# Recognition of a Xanthomonadaceae carrier domain by a nanobody

The target was a carrier domain-containing protein from Xanthomonadaceae, possibly represented here by a single domain. The binder was a 115-residue nanobody.

Target sequence: MGDKKQEIEASLGRFWDEMAIELGEDPQDTGALVGAPLDSLTAMEAMLEIDKLLNRKIPADTVIRKGGYESKEQFVEHLTAEVLKYVAEHADD

Starting nanobody: QVQLVESGGGLVQAGGSLRLSCAASGFTSGHNLMAWYRQAPGKEREWVAAITESGSKTKYADSVKGRFTISRDNAKNTVYLQMNSLKPEDTAVYYCYVNELKEYWGQGTQVTVSA

Structure prediction before any mutation:
């Protein structure tokens, strides 16, 4: 389980980067890729890979910050911590 | 601490080519987005191109599509910007950028394209 933390962090980092490329586009492509916030509905999509990685369904609305995330660091650190907390609290699931 | 060092800038005539390099060090994770930005005098810094760590996704500003190519060599922790068919409006300071949990910027390399 300790090595799962690194796998979760990597999954979330890749998700953030892919969304930054996909969602940061505007007609002039100025600045939108850098520091663009990630809303909570979009962040819930990251849970698809996390559920597969952990072979269990984790309720996205329980672990995802209301209001979404302002930065990659916040997203990766917060969601990883909440997922691991959930798993520890629901180890028999 | 991530550190970024750009090179390859210079003076070139319109229609010419340049290749920029950005050597990165200090990576601690396997999830970094690398990009190039540019800033012309009196203008806002603008995004030019981005590449995911695996190289599986790239994206270009409309103003450079078909002329510029971003690539990376992860064995050397280096990202490249191949700039072809250069125009005077490409004149700017070009900045390397990486997002590895936190955002890091290089100091920039000047590209000047003369008519």

The site was largely helical and strongly acidic. One stretch of the target ran from Glu9 through Asp17, Glu18, Ile21 and Glu22, then by a short loop to Pro27 and Gln28. Another supplied Lys72, Glu73, Val76 and Glu77. Residues are numbered sequentially along each chain, without an antibody numbering scheme.

All structures and effects on binding were computational judgments of a predicted interface, not measurements. Each round mutated the best nanobody so far, called the template, and was compared with it.

## 1. Positions 52 and 99

With threonine 52 to isoleucine and asparagine 99 to serine, the binder was predicted to hold the target more tightly. In CDR2, Thr52 had only grazed the target's Ile21, whereas Ile52 packed against both Ile21 and Asp17, plausibly a better match for that partly nonpolar surface. In CDR3, Ser99 kept the backbone hydrogen bond to the target's Lys72 and exchanged packing for further hydrogen bonding. The mutations could not be credited separately, and both entered the template.

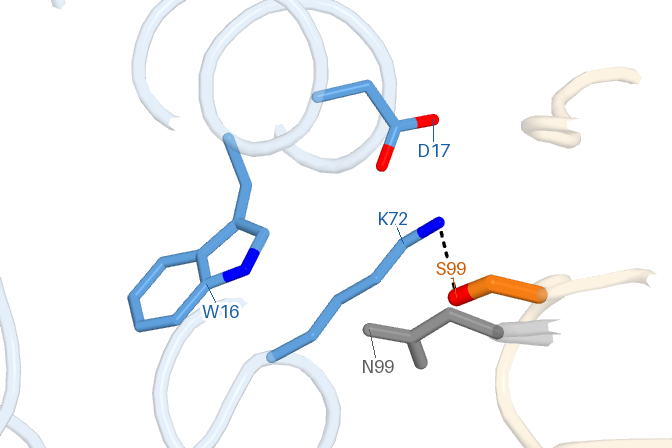
Asparagine 99 to serine, with the old side chain gray, the new one orange, and target Trp16, Asp17 and Lys72 blue. In every panel, a dashed line is a polar contact in that particular model; the text counts only contacts that most of the models share.

## 2. Positions 52, 57 and 103

The computed binding call for isoleucine 52 to threonine, lysine 57 to arginine and glutamate 103 to asparagine was a loss. Thr52 lay against the target's Glu18 and Ile21, giving up Asp17. Lys57 had packed on Ile21 and formed a salt bridge with the target's Glu22, but Arg57, despite its equal charge, merely rested on Glu18. Asn103 lost a faint contact with the target's Gln28. The template stood.

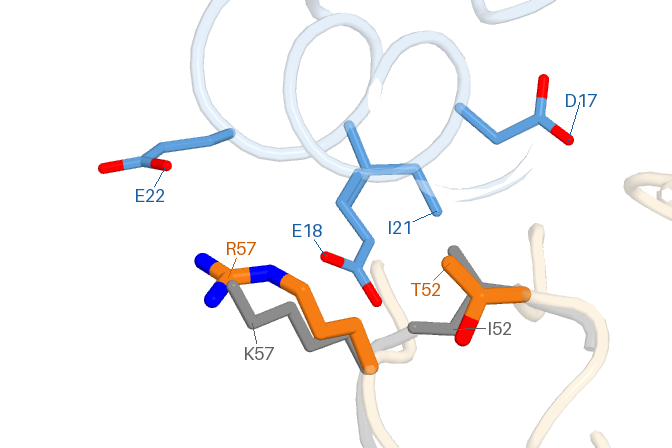
Lysine 57 to arginine and isoleucine 52 to threonine, with target Asp17, Glu18, Ile21 and Glu22.

## 3. Positions 52 and 53

With isoleucine 52 to threonine and glutamate 53 to serine included, the binder was expected to underperform the template. Thr52 again shifted from the target's Asp17 to Glu18. Glu53 had made no steady contact, and Ser53 only brushed the target's Arg14. Either mutation could have been responsible, and neither was kept.

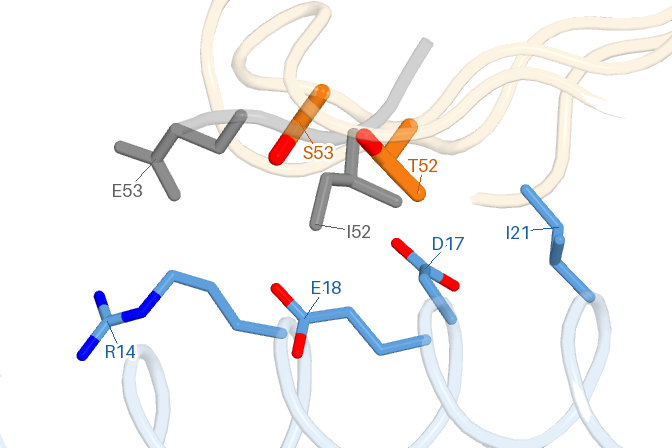
Isoleucine 52 to threonine and glutamate 53 to serine, with target Arg14, Asp17, Glu18 and Ile21.

## 4. Position 52

The isoleucine 52 to phenylalanine variant was modelled as binding far worse, and it could not be placed reliably on the target. Hydrophobic character alone was evidently insufficient: the space over the target's Asp17 and Ile21 may have suited a branched aliphatic group but not a rigid ring. Ile52 stayed.

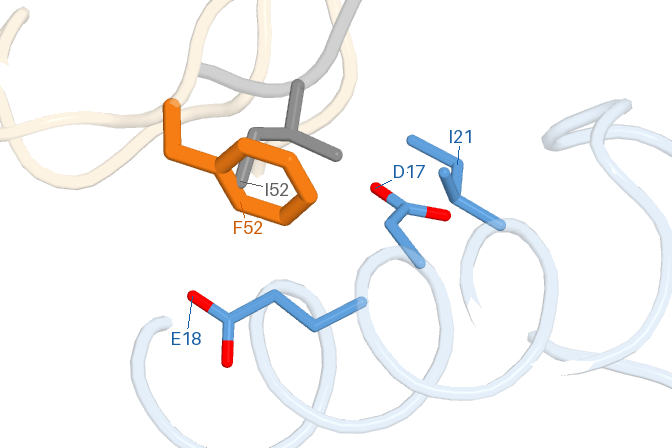
Isoleucine 52 to phenylalanine, with target Asp17, Glu18 and Ile21.

## 5. Position 30

With glycine 30 to leucine, the binder was predicted to hold the target much as the template did. Gly30, in CDR1, had no steady partner. Leu30 reached the target's Glu9 at the edge of the site, while the binder's Ser99 lost some hydrogen bonding to the target's Lys72. The new contact brought no net benefit, and the mutation was dropped.

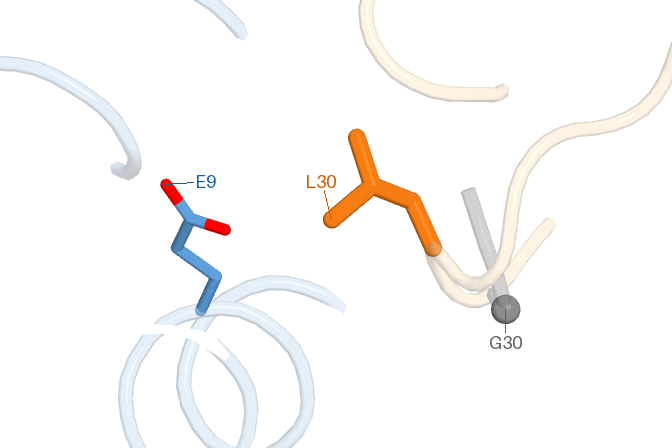
Glycine 30 to leucine near target Glu9, with the old binder laid onto the new pose.

## 6. Position 30

The computed call for glycine 30 to alanine was essentially no change. Like glycine, alanine made no lasting contact. Packing shifted elsewhere, with the binder's Trp47 gaining the target's Glu25 and the binder's Leu33 and Leu101 losing some contacts. Position 30 appeared tolerant and peripheral, and glycine remained.

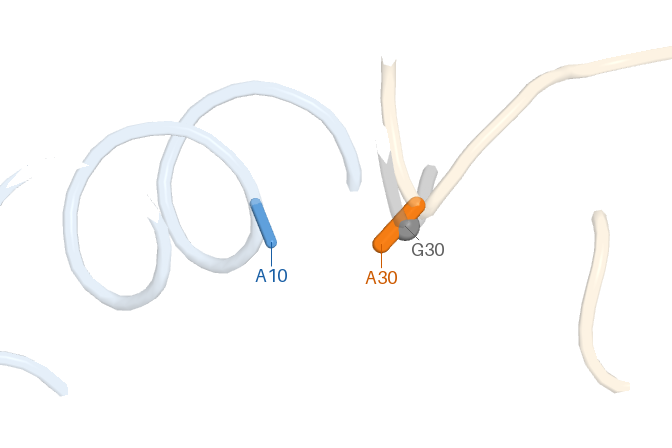
Glycine 30 to alanine, with target Ala10.

## 7. Positions 32 and 52

Carrying asparagine 32 to serine and isoleucine 52 to phenylalanine, the binder was expected to fall far short of the template. No dependable arrangement of the complex emerged. Asn32 had only skimmed the target's Asp17, and Phe52 alone had already been this damaging, so little could be learned about serine. Both were discarded.

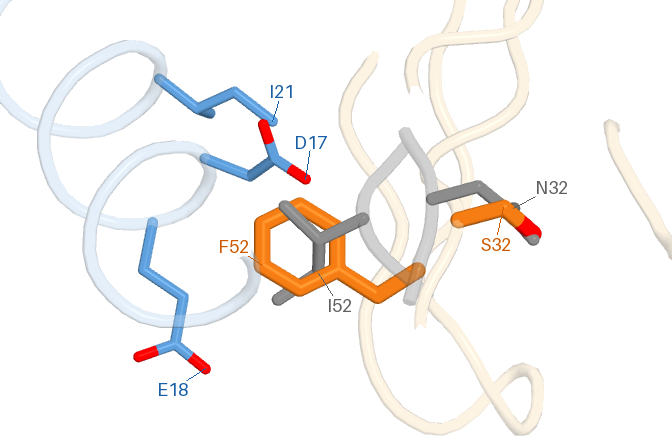
Isoleucine 52 to phenylalanine and asparagine 32 to serine, with target Asp17, Glu18 and Ile21.

## 8. Positions 101, 102 and 103

The variant combining leucine 101 to arginine, lysine 102 to leucine and glutamate 103 to arginine was modelled as binding worse. Leu101 had packed against the target's Glu73, Val76 and Glu77, whereas Arg101 scarcely reached Glu73. The other two positions remained marginal. Added positive charge found no salt bridge on this acidic surface, and the lost leucine packing was a plausible cause. The template was retained.

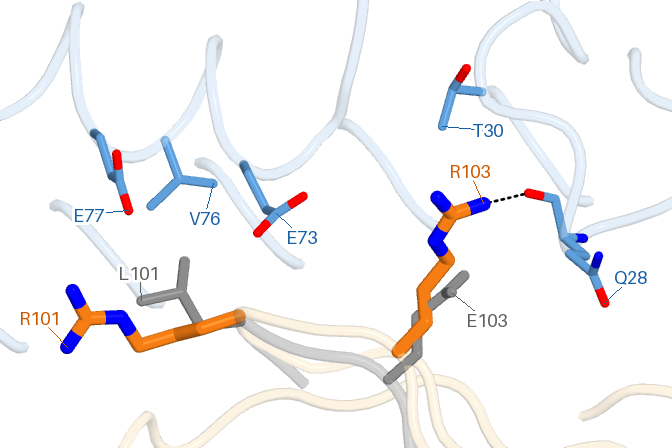
Leucine 101 to arginine and glutamate 103 to arginine, with target Gln28, Glu73, Val76 and Glu77.

## 9. Position 33

With leucine 33 to phenylalanine, the binder was predicted to hold the target more loosely. Its Leu33, in CDR1, had packed on the target's Asp17, Ile21 and Pro27 and made a backbone hydrogen bond to Asp17. Phe33 still lay on Asp17 and Ile21 and reached the target's own Leu33, but lost Pro27 and the hydrogen bond. The larger ring may have displaced the loop. Leucine was kept.

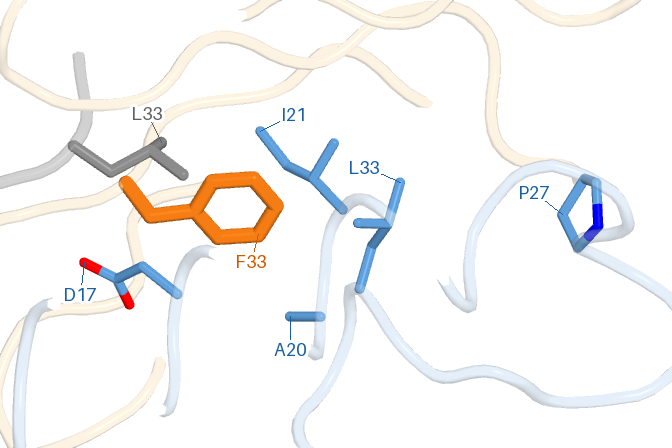
Leucine 33 to phenylalanine, with target Asp17, Ile21, Pro27 and Leu33.

## 10. Positions 33 and 53

The computed call for leucine 33 to valine and glutamate 53 to lysine was a large loss. The position of the binder was too uncertain for contacts to be read. Valine may have been too short to replace leucine's packing, and Lys53 may have been repelled by the target's nearby Arg14. Neither idea was tested separately, and the template stood.

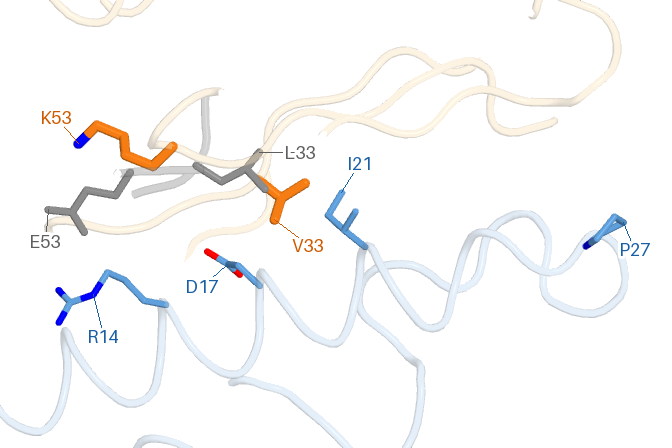
Leucine 33 to valine and glutamate 53 to lysine, with target Arg14, Asp17, Ile21 and Pro27.

## 11. Positions 33 and 101

With leucine 33 to arginine and leucine 101 to histidine included, the binder was expected to perform far below the template. Again, no trustworthy complex was obtained. Polar side chains had replaced the leucines that covered the target's Ile21 and Val76, probably weakening both nonpolar contacts at once. Both leucines stayed.

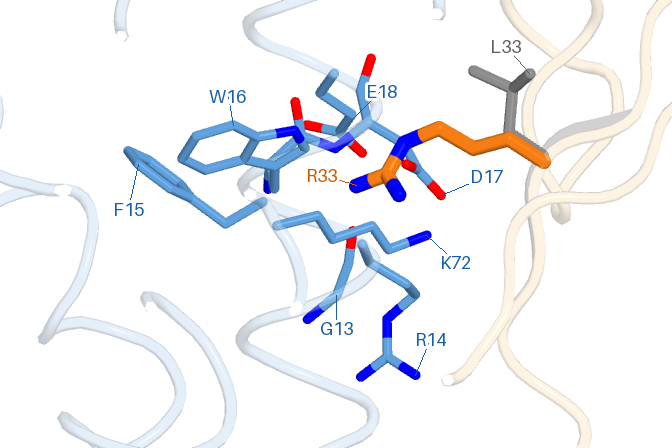
Leucine 33 to arginine near target Trp16, Asp17, Glu18 and Lys72, with the variant laid onto the earlier design's pose.

## 12. Positions 33, 58 and 97

The variant with leucine 33 to phenylalanine, threonine 58 to alanine and tyrosine 97 to histidine was modelled as binding worse. Phe33 repeated its pattern from round 9 and could have explained the decline alone. Position 58 remained at the fringe of the target's Ile21. Tyr97 had packed on the target's Gln28, while the smaller His97 only grazed its Val34. None was adopted.

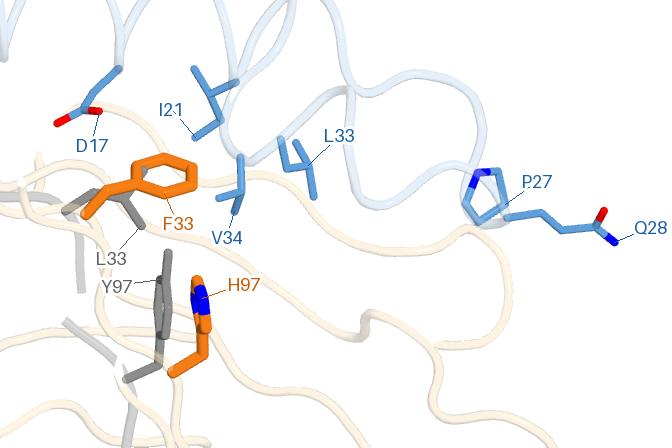
Leucine 33 to phenylalanine and tyrosine 97 to histidine, with target Asp17, Ile21, Pro27, Gln28 and Val34.

## 13. Position 53

With glutamate 53 to serine alone, the binder was predicted to hold the target more loosely. Neither side chain made steady contact, so the contacts did not explain the result. Longer-range attraction between Glu53 and the target's Arg14 was one possibility. Glutamate stayed, and the decline in round 3 could not be pinned on Thr52.

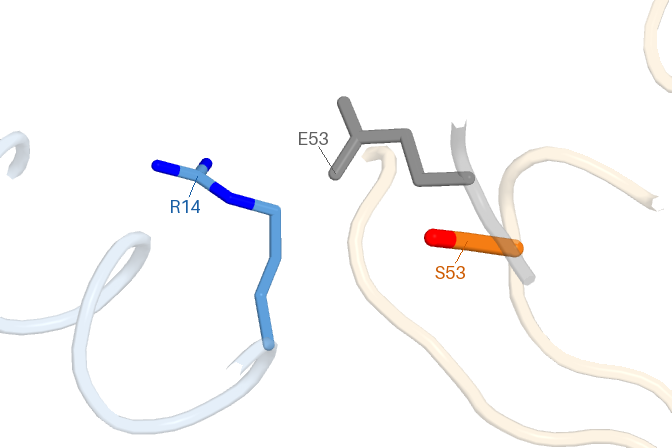
Glutamate 53 to serine, with target Arg14.

## 14. Position 97

The computed call for tyrosine 97 to tryptophan was a gain. Tyr97, at the base of CDR3, had packed on the target's Gln28, and the broader indole also covered Pro27. Proline rings pair well with aromatic faces, which probably contributed. Elsewhere, the binder's Lys57 gained a salt bridge to the target's Glu18 and its His31 a hydrogen bond to the target's Lys72, while Ile52 and Leu101 of the binder lost some packing. Trp97 joined the template.

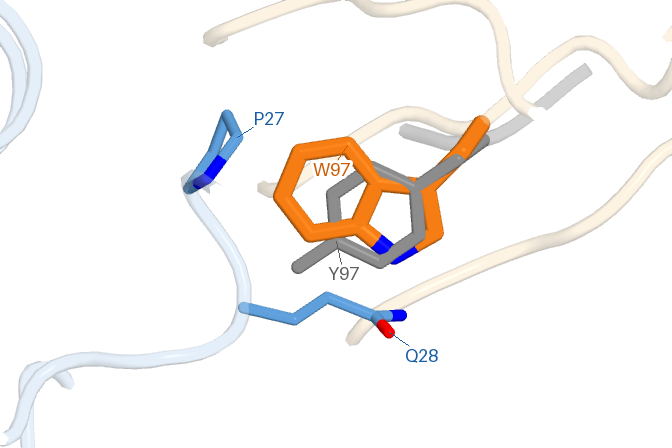
Tyrosine 97 to tryptophan, with target Pro27 and Gln28.

## 15. Positions 59, 99 and 100

With lysine 59 to methionine, serine 99 to asparagine and glutamate 100 to aspartate, the binder was expected to track the template closely. Lys59 had packed on the target's Ile21 and hydrogen-bonded to the backbone of Ile21 and Gly24, whereas Met59 simply packed on both. Asn99 kept the backbone hydrogen bond to the target's Lys72, but Asp100 lost the one Glu100 had made. Gains and losses may have cancelled, and the template was unchanged.

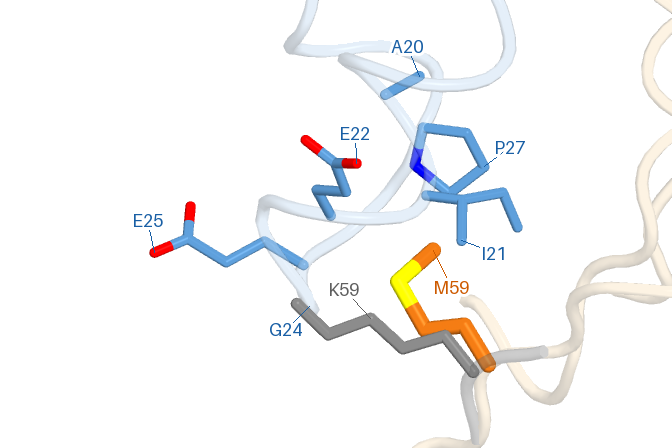
Lysine 59 to methionine, with target Ile21, Gly24, Glu25 and Pro27.

## 16. Positions 59, 99 and 103

The variant with lysine 59 to methionine, serine 99 to asparagine and glutamate 103 to proline was modelled as binding better. Met59 traded lysine's hydrogen bonds for packing across the target's Ile21, Gly24 and Pro27, a surface suited to a flexible nonpolar chain. Asn99 again lay against the target's Lys72. Pro103 gave up glutamate's hydrogen bond to the target's Gln28, but may have stiffened CDR3.

The difference from round 15 could have come from introducing Pro103, retaining Glu100, or both. All three mutations were carried forward.

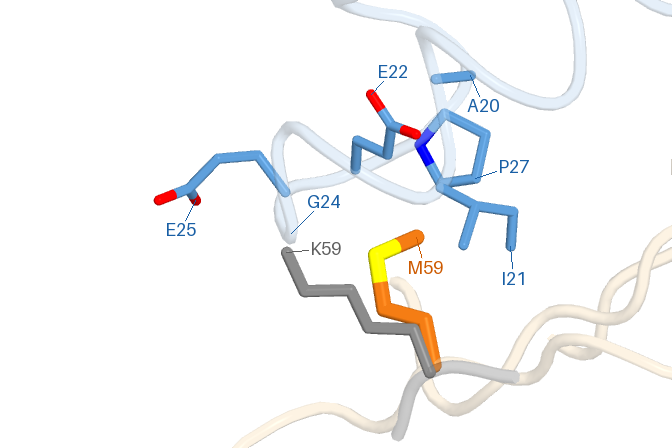
Lysine 59 to methionine, with target Ala20, Ile21, Gly24 and Pro27.

## 17. Positions 32 and 52

With asparagine 32 to serine and isoleucine 52 to histidine, the binder was predicted to hold the target far more loosely. Ser32, like asparagine, only brushed the target's Asp17 and Lys72. His52 lay on the target's Asp17 and Glu18 and abandoned Ile21. Although the mutations were not separated, the result fitted the earlier suggestion that position 52 accommodated rings poorly. Neither was kept.

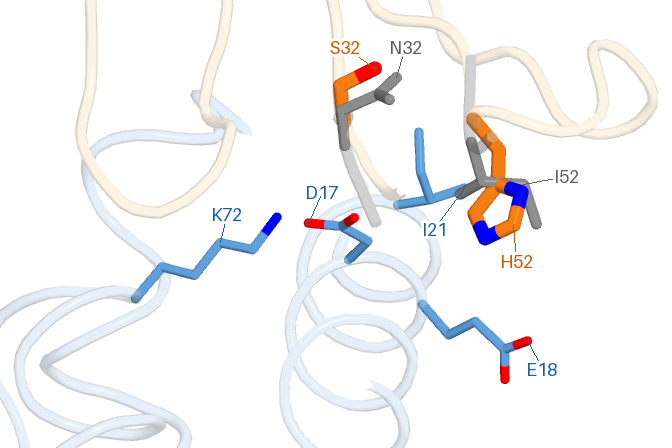
Isoleucine 52 to histidine and asparagine 32 to serine, with target Asp17, Glu18, Ile21 and Lys72.

## 18. Positions 101 and 102

The computed call for leucine 101 to phenylalanine and lysine 102 to histidine was a loss. Leu101 had packed on the target's Glu73, Val76 and Glu77, with a main-chain hydrogen bond to Glu73. Phe101 retained only Val76, and His102 largely lost lysine's packing on Glu73. The loop seemed to fit this helix less closely, and the template stood.

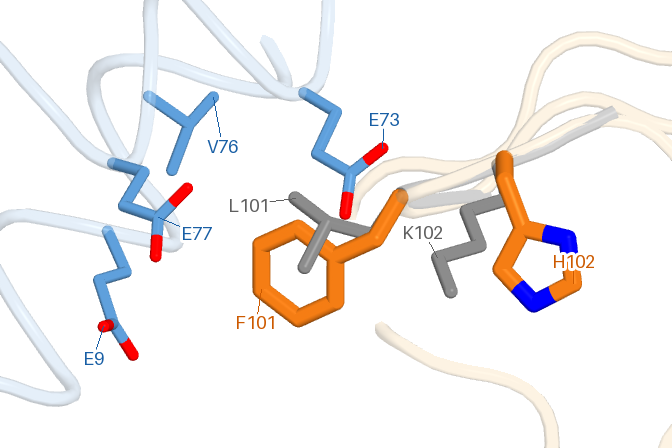
Leucine 101 to phenylalanine and lysine 102 to histidine, with target Glu73, Val76 and Glu77.

## 19. Positions 51 and 101

Carrying isoleucine 51 to threonine and leucine 101 to phenylalanine, the binder was expected to fall far behind the template. Phe101 kept the main-chain bond to the target's Glu73 and packed on Glu9 and Val76, but again lost packing on Glu73 and Glu77. Position 51 hardly met the target with either side chain, so contacts did not readily explain the size of the loss. This isoleucine usually faces a nanobody's core, and threonine may have unsettled CDR2. Both mutations were rejected.

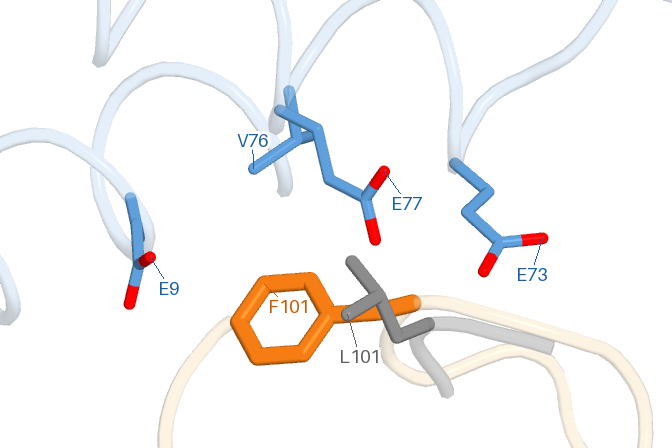
Leucine 101 to phenylalanine, with target Glu9, Glu73, Val76 and Glu77.

## The resulting design

The best design came from round 16. It differed from the start by Ile52, Met59, Trp97 and Pro103, position 99 having returned to asparagine. It was predicted to bind far better than the starting nanobody, with moderate confidence in the modelled interface.

Final nanobody: QVQLVESGGGLVQAGGSLRLSCAASGFTSGHNLMAWYRQAPGKEREWVAAIIESGSKTMYADSVKGRFTISRDNAKNTVYLQMNSLKPEDTAVYYCWVNELKPYWGQGTQVTVSA

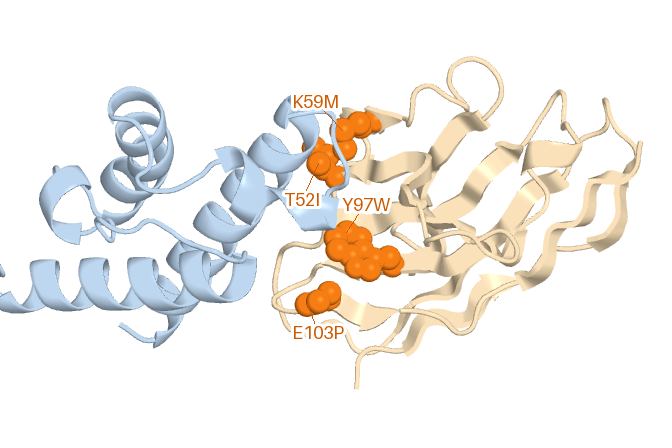
The whole final complex, with the target pale blue, the binder pale orange and side chains that differ from the start as orange spheres.

## What the target favored

The predictions favored well-fitted nonpolar side chains on the exposed hydrophobic spots of an acidic surface. The binder's Leu33, Ile52 and Met59 surrounded the target's Ile21, and its Leu101 lay against the target's Val76 and neighboring glutamates. A large aromatic ring suited position 97, over the target's Pro27 and Gln28, and tryptophan there was the only gain traced to a single mutation.

Polar contacts framed this packing. The binder's Lys57 paired with the target's Glu18 and Glu22, its His31, Asn99 and Glu100 engaged the target's Lys72, and its framework Tyr37 hydrogen-bonded to the target's Asp26 and Gln28. Glu53 was worth preserving despite lacking a steady partner, whereas position 30 offered little.

The predictions disfavored phenylalanine at 33 and 52 and serine at 53. Less directly, because other mutations accompanied them, they argued against shortening Leu33, placing rings at 101, or putting polar groups at 33, 51, 52 or 101. No variant that introduced arginine improved, so positive charge alone did not appear to be what this acidic target required.